User: The target is a DJ-1 family protein from bacteria.
Target sequence: MPTALVILANGFEDIEAMTIIDILRRGDIDVTVAGLESLSITSAHNTTISVTETLADNHDEIFDTVILPGGEPGTTHLENSREVETVIKNHHAQGKLIAAICAAPRVLDKIGIISGKRATSYPAFKEAMTSCNYSEEAVVVDDNLITSRGPATAHQFAFAILENLNSITKVNELKEAMLYNA
Starting nanobody, numbered sequentially along the chain: EVQLQASGGGFVQPGGSLRLSCAASGYTLKYLGMGWFRQAPGKEREFVSAIGPEALGRTYYADSVKGRFTISRDNSKNTVYLQMNSLRAEDTATYYCAPIFSEYLPELEEFYVYWGQGTQVTVSS

Modelled complex:
Amino acid sequence: MPTALVILANGFEDIEAMTIIDILRRGDIDVTVAGLESLSITSAHNTTISVTETLADNHDEIFDTVILPGGEPGTTHLENSREVETVIKNHHAQGKLIAAICAAPRVLDKIGIISGKRATSYPAFKEAMTSCNYSEEAVVVDDNLITSRGPATAHQFAFAILENLNSITKVNELKEAMLYNA
Amino acid sequence: EVQLQASGGGFVQPGGSLRLSCAASGYTLKYLGMGWFRQAPGKEREFVSAIGPEALGRTYYADSVKGRFTISRDNSKNTVYLQMNSLRAEDTATYYCAPIFSEYLPELEEFYVYWGQGTQVTVSS
Repeated sequence: MPTALVILANGFEDIEAMTIIDILRRGDIDVTVAGLESLSITSAHNTTISVTETLADNHDEIFDTVILPGGEPGTTHLENSREVETVIKNHHAQGKLIAAICAAPRVLDKIGIISGKRATSYPAFKEAMTSCNYSEEAVVVDDNLITSRGPATAHQFAFAILENLNSITKVNELKEAMLYNA
Repeated sequence: EVQLQASGGGFVQPGGSLRLSCAASGYTLKYLGMGWFRQAPGKEREFVSAIGPEALGRTYYADSVKGRFTISRDNSKNTVYLQMNSLRAEDTATYYCAPIFSEYLPELEEFYVYWGQGTQVTVSS
């Protein structure tokens, strides 16, 4: 079973985080949801959820992918975390899939792992994405990097991750079961 | 790099007016909200006003400033304005601006993380 790490900070984007977790778990991915600093995480829209692990509990573990949901202030908290930087760099160095949506792709630009790669973000952060070949497609896949634009593209984003970790056949079965194209 | 520049503060007599500006660089203001907070010496930073992204376009005011202050935006200059009329001594503070991504509960300071330099407003006889 492929493994995924989803890192949640206070101010995470509700739709993006839940959609990623839900779709990947439906797709037989072993998803670890880690709070950046706490087991109680409040979303950008003031919904509080409980998780069972923090990022520190998973600092040394290597996953098949690391996934950063967007939202503010959630993305700023991720951006300012040395632990996030370390985890992302370690997974990138091992050729693992790194995925980020909405505001979160700018964290990858700051870390310095997307230079020259095709990527996207929420439009407000286009100017902050200075090192990549910026695209405005809903989901951008470039080798071991998947990026996307915002809450309304979260399903497409999660399915692209699932295709990478599993297969297009699994994605199509799940799309039908979830009424994605209804 | 995201940068915010607040300006337009000064000395004014009670009943006077000032217009504050918050210019943003490093991101596109059209897609973001912006909030104003103020802090008097020895006090906590408090919410003043907010404006949402252009598409949603709502404005918000603290009860203490409603009817006296007006927030607006000029996306072509990547700038938000706070027009402050009928100023009172209790409006004396350093005024800060910061972006927000959502208009949900814009008075909550924890939803703001990029704080610009403040601009001083002093209302005195």
Structures and binding changes here are all computed, and no measurement has confirmed them. Is predicted binding gained or reduced with G26N, F101R, E110L and V113L together?

Model: Reduced, by a large predicted margin, so the start remains the running best. In CDR3, F101 packs against the target's E72 and F125, and V113 against P73 and T76. G26 in CDR1 and E110 in CDR3 make only slight contact. The model can't place this candidate reliably, so its new contacts can't be read. One plausible factor is R101, which puts a charge where an uncharged ring sat, but the four substitutions can't be separated.

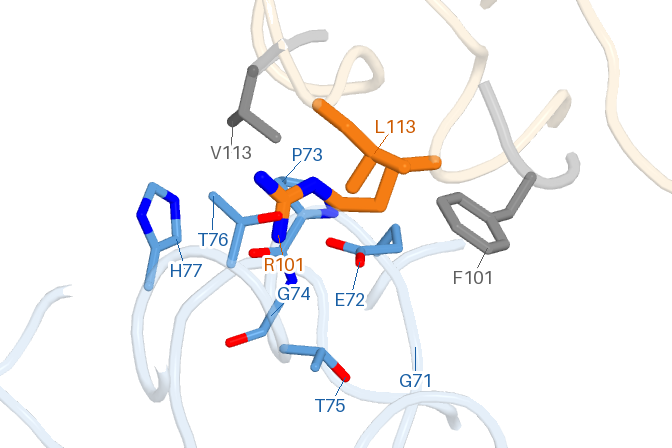
Close-up of F101R and V113L near target residues E72, P73 and T76, with old side chains gray, new ones orange and the target blue. Throughout, dashed lines are the polar contacts of just the one model drawn; the discussion ignores those that don't recur across predictions.

User: Is predicted binding to the target worse or better with F101Y alone?

Model: Neither; it's predicted to be about unchanged, and the start stays the running best. F101 touches E72 and F125, while Y101 keeps only the E72 contact. Tyrosine is still a large aromatic residue, which probably explains why so little changes.

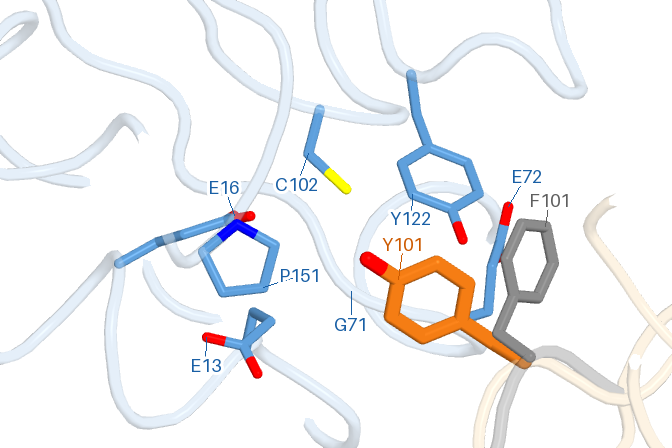
Close-up of F101Y beside target residues E72 and Y122.

User: How does the candidate with G26K and F101L fare in the predictions, compared with the running best?

Model: It fares better, and becomes the running best. G26 has no side chain and only grazes the target; K26 rests against A128, on a target helix. L101 keeps the E72 and F125 contacts and adds G71 and Y122. Nearby in CDR1, the binder's Y27 gains a hydrogen bond to the target's R106. The longer side chain at 26 may help by reaching the helix, but the two substitutions came together, so neither can take the credit.

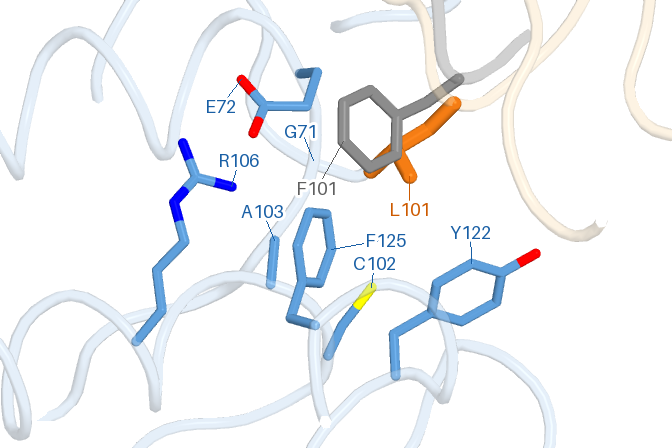
Close-up of F101L among target residues G71, E72, Y122 and F125.

User: On that new background, is predicted binding gained or reduced with F111M and V113H?

Model: Neither; it's predicted to be about level, so the running best is kept. Both positions are in CDR3. F111 packs on A44 and N46, whereas M111 makes only light contact with A44 and P73. H113 holds the same P73 and T76 contacts as V113. K26 also loses its contact with A128. Perhaps the retained contacts at 113 offset the weaker ones, though the contacts alone don't settle it.

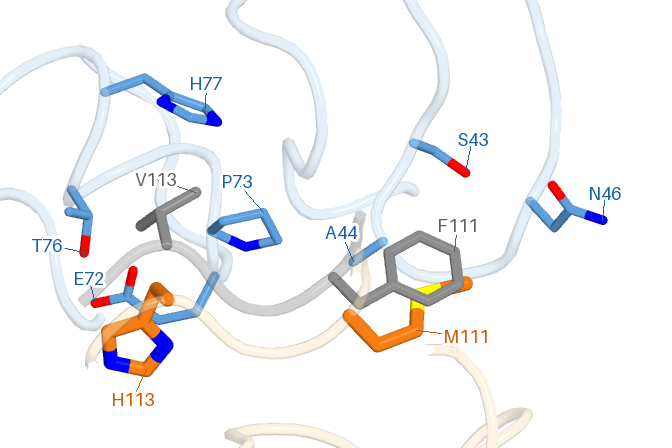
Close-up of F111M and V113H near target residues A44, N46, P73 and T76.

User: Is predicted binding worse or better with Y27R, L101G, S102D and F111V?

Model: Worse, and by a lot in the predictions; the running best stands. Y27 bonds to R106 and packs on R106, F125 and A128. L101 covers G71, E72, Y122 and F125, S102 hydrogen-bonds to H45, and F111 packs on A44 and N46. No trustworthy arrangement emerges for the new candidate. R27 would put a positive charge near the target's positive R106, and G101 removes a whole side chain, so either may contribute.

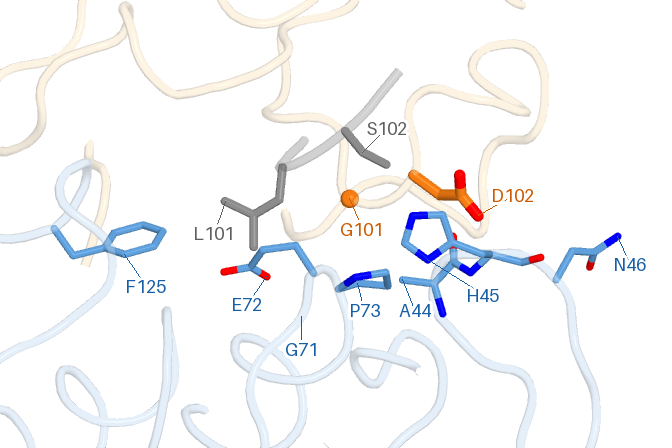
Close-up of L101G and S102D near target residues H45, G71, E72 and F125.

User: How does the candidate with Y27S, S102Y, Y104E and V113K fare in the predictions, against the running best?

Model: It fares far worse, so nothing is carried forward. Y27 holds R106, F125 and A128; S102 bonds to H45; Y104, also in CDR3, packs on H45 and N46; V113 packs on P73 and T76. With all four replaced, the modelled pose is too uncertain to interpret. Trading the Y104 ring for a charged glutamate is a possible cause, but only one of four.

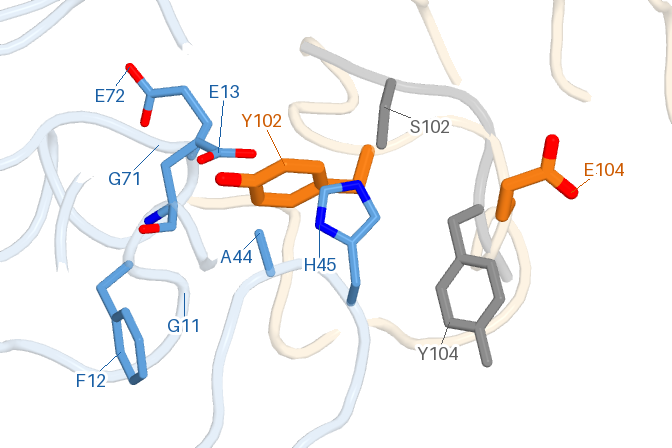
Close-up of S102Y and Y104E near target residues A44, H45 and E72.

User: Is predicted binding gained or reduced with Y27S, Y31W, L32W and V113Q?

Model: Reduced, again by a large predicted margin, and the running best holds. This time the contacts can be read. W31 still packs on Y122, P123 and A124, but the backbone hydrogen bond from position 31 to Y122 is gone. W32 keeps L32's contacts with A124 and F125. Q113 gains hydrogen bonds to E72 and T76. S27, however, merely brushes E127, losing Y27's bond to R106 and its packing. T28's backbone bonding with A124 disappears too. Serine is probably too small to replace Y27, though the other changes may matter as well.

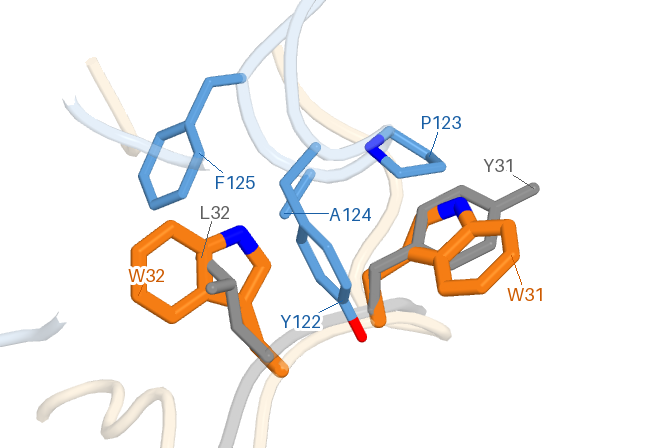
Close-up of Y31W and L32W at target residues Y122, P123, A124 and F125.

User: Is predicted binding worse or better with L101F, S102G, E110Q and F111W?

Model: Neither; the prediction is about even, and the running best doesn't change. F101 keeps E72, Y122 and F125 and trades G71 for C102. W111 packs on A44 and N46 just as F111 does. G102 gives up the hydrogen bond to H45, and position 110 touches the target lightly either way. The large hydrophobic side chains at 101 and 111 may be what preserves the interface.

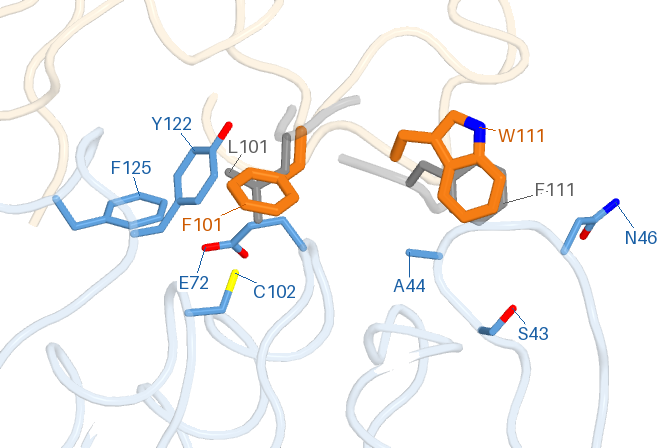
Close-up of L101F and F111W near target residues A44, N46, E72 and F125.

User: How does the candidate with K26H, Y31W, L32F and Y104E fare in the predictions?

Model: It fares far worse than the running best, which stays in place. The residues replaced are K26, resting on A128; Y31, on the Y122 to A124 loop; L32, on A124 and F125; and Y104, on H45 and N46. The computed complex is too unsure to show what replaces those contacts. A charged E104 in place of an aromatic ring could be harmful, but the combination doesn't isolate it.

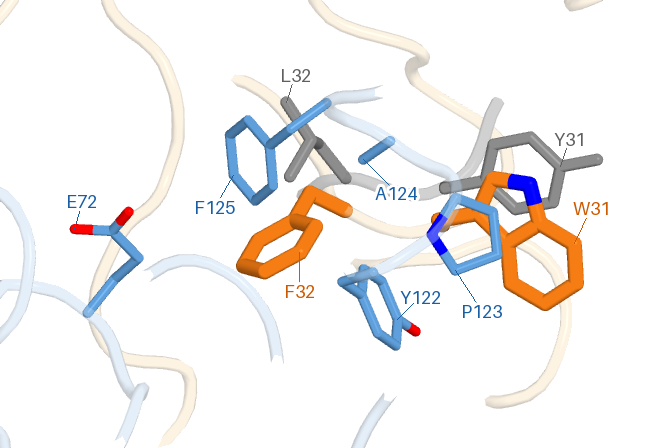
Close-up of Y31W and L32F near target residues Y122, P123, A124 and F125.

User: Is predicted binding gained or reduced with the single substitution Y31G?

Model: Reduced, with a large predicted loss, so Y31 stays. This CDR1 tyrosine packs on Y122, P123 and A124, and its backbone hydrogen-bonds to Y122. With G31, the binding pose can no longer be modelled with confidence. Glycine lacks a side chain, so losing the tyrosine's bulk is the likely reason, and here no other substitution clouds the result.

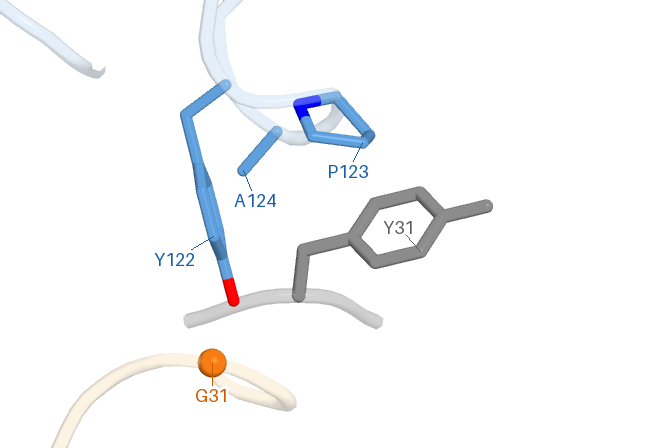
Close-up of Y31G at target residues Y122, P123 and A124.

User: Is predicted binding worse or better with Y114R?

Model: Better, and R114 joins the running best. Y114, near the end of CDR3, has no steady contact with the target in the running best. R114 forms a salt bridge with E79 on a target helix. It also sits near R106, a like charge that should be unfavorable, but the pairing of opposite charges probably outweighs it.

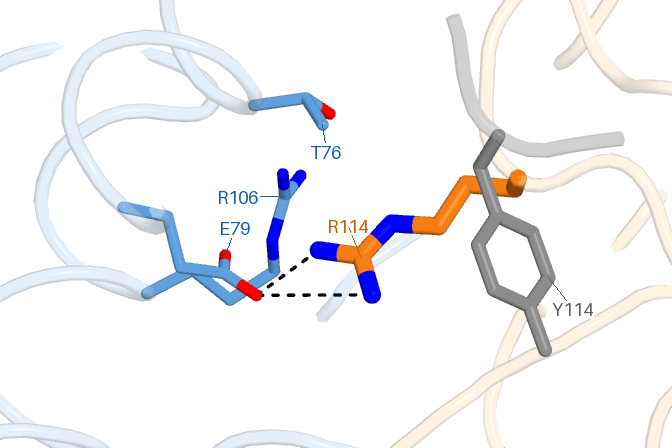
Close-up of Y114R near target residues T76, E79 and R106.

User: How does Y31E fare in the predictions, compared with this running best?

Model: It fares far worse, and the running best is retained. E31 keeps the backbone hydrogen bond to Y122 and still packs on P123 and A124, but no longer on Y122. Since the backbone bond survives, the side chain appears to be the problem: glutamate is charged and has no aromatic ring.

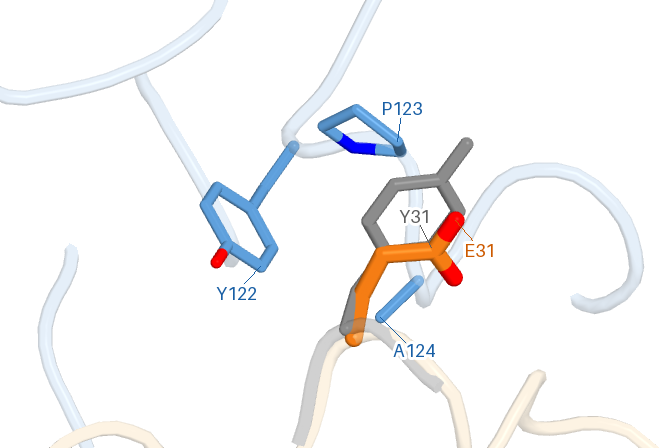
Close-up of Y31E at target residues Y122, P123 and A124.

User: Is predicted binding gained or reduced with I100G?

Model: Reduced, so the running best keeps I100. Neither I100 nor G100, early in CDR3, has a steady target contact, so contacts don't explain the loss. Glycine is more flexible, and may leave the loop less well held in shape.

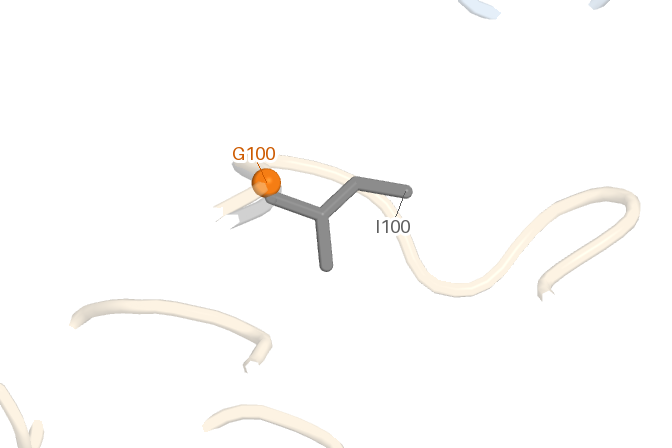
Close-up of I100G, with no target residue near enough to be drawn.

User: Is predicted binding worse or better with K26R, Y31T, Y104I and R114N?

Model: Worse, by a wide predicted margin; the running best survives. At stake are K26's contact with A128, Y31's packing on Y122, P123 and A124, Y104's on H45 and N46, and R114's salt bridge with E79. The candidate's own pose is unreliable. T31 lacks the aromatic ring and N114 the charge, so both are suspects, but the blame can't be divided.

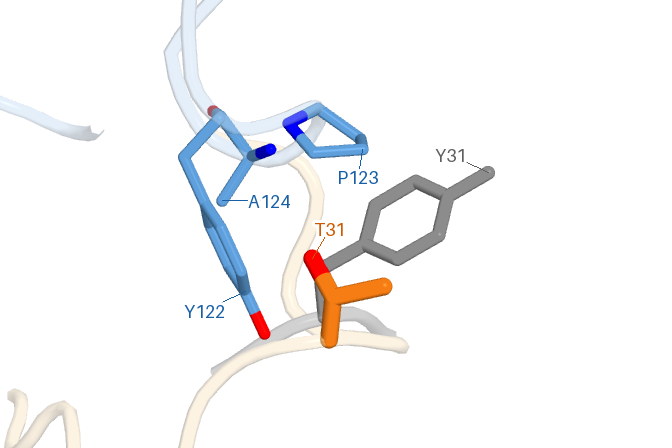
Close-up of Y31T at target residues Y122, P123 and A124.

User: How does I100G fare in the predictions when S102T is added?

Model: It fares worse than the running best, which is unchanged. T102 loses S102's hydrogen bond and packing at H45. L101 shifts toward A44 and H45, giving up G71, E72 and Y122. I100G alone is also predicted to be worse, so it may account for much of this, while the part played by S102T stays open.

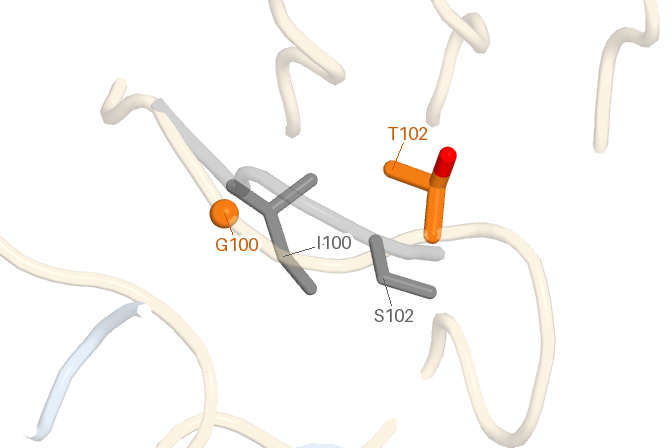
Close-up of I100G and S102T, with no target residue near enough to be drawn.

User: Is predicted binding gained or reduced with M34V, S102T, E103L and V113G?

Model: Gained, and this candidate becomes the running best. T102 packs on H45 but lacks S102's hydrogen bond. G113 only skims E72 and T76, where V113 packed on P73 and T76. Positions 34, in CDR1, and 103, in CDR3, have no steady target contact before or after. R114 adds a hydrogen bond to N80 and now lies near K110 rather than R106. That extra bond may help, but the contacts don't fully explain the gain or show which substitution matters.

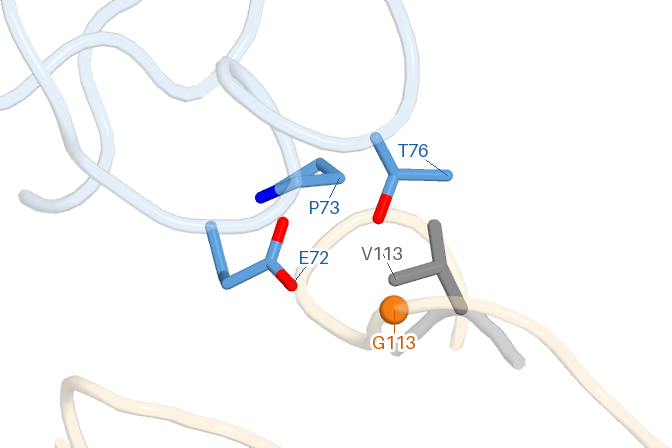
Close-up of V113G near target residues E72, P73 and T76.

User: Which design ends up as the overall best?

Model: This last one, predicted to bind far better than the start. It carries G26K, M34V, F101L, S102T, E103L, V113G and Y114R.
Final sequence: EVQLQASGGGFVQPGGSLRLSCAASKYTLKYLGVGWFRQAPGKEREFVSAIGPEALGRTYYADSVKGRFTISRDNSKNTVYLQMNSLRAEDTATYYCAPILTLYLPELEEFYGRWGQGTQVTVSS

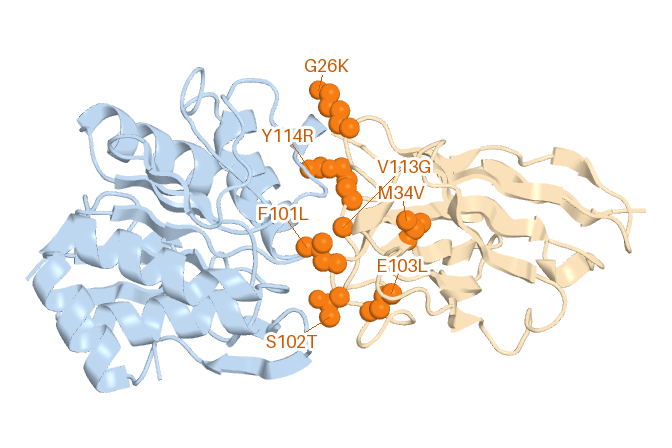
The whole final complex, with the target pale blue, the binder pale orange and the changed side chains as orange spheres.

User: So what does this target want from a binder?

Model: The predictions most clearly favor a tyrosine at 31, against the Y122, P123 and A124 loop. Glycine and glutamate there each cost a lot on their own; tryptophan and threonine appear only in losing combinations.

Position 114 favors a positive charge facing E79, the clearest single gain. At 101, a large hydrophobic or aromatic side chain suits the surface around E72 and F125; arginine and glycine appear only in failed groups. Position 111 likewise tolerates phenylalanine, tryptophan or methionine.

Y27, beside R106, and Y104, on H45 and N46, look worth keeping, since every candidate that replaces either is predicted to do far worse, though always alongside other changes. Lysine at 26 is promising but never tested alone.

Position 102 doesn't seem to depend on its hydrogen bond to H45, and 113 accepts histidine or glycine in some combinations. Finally, avoid glycine at 100: a residue can matter to predicted binding without touching the target.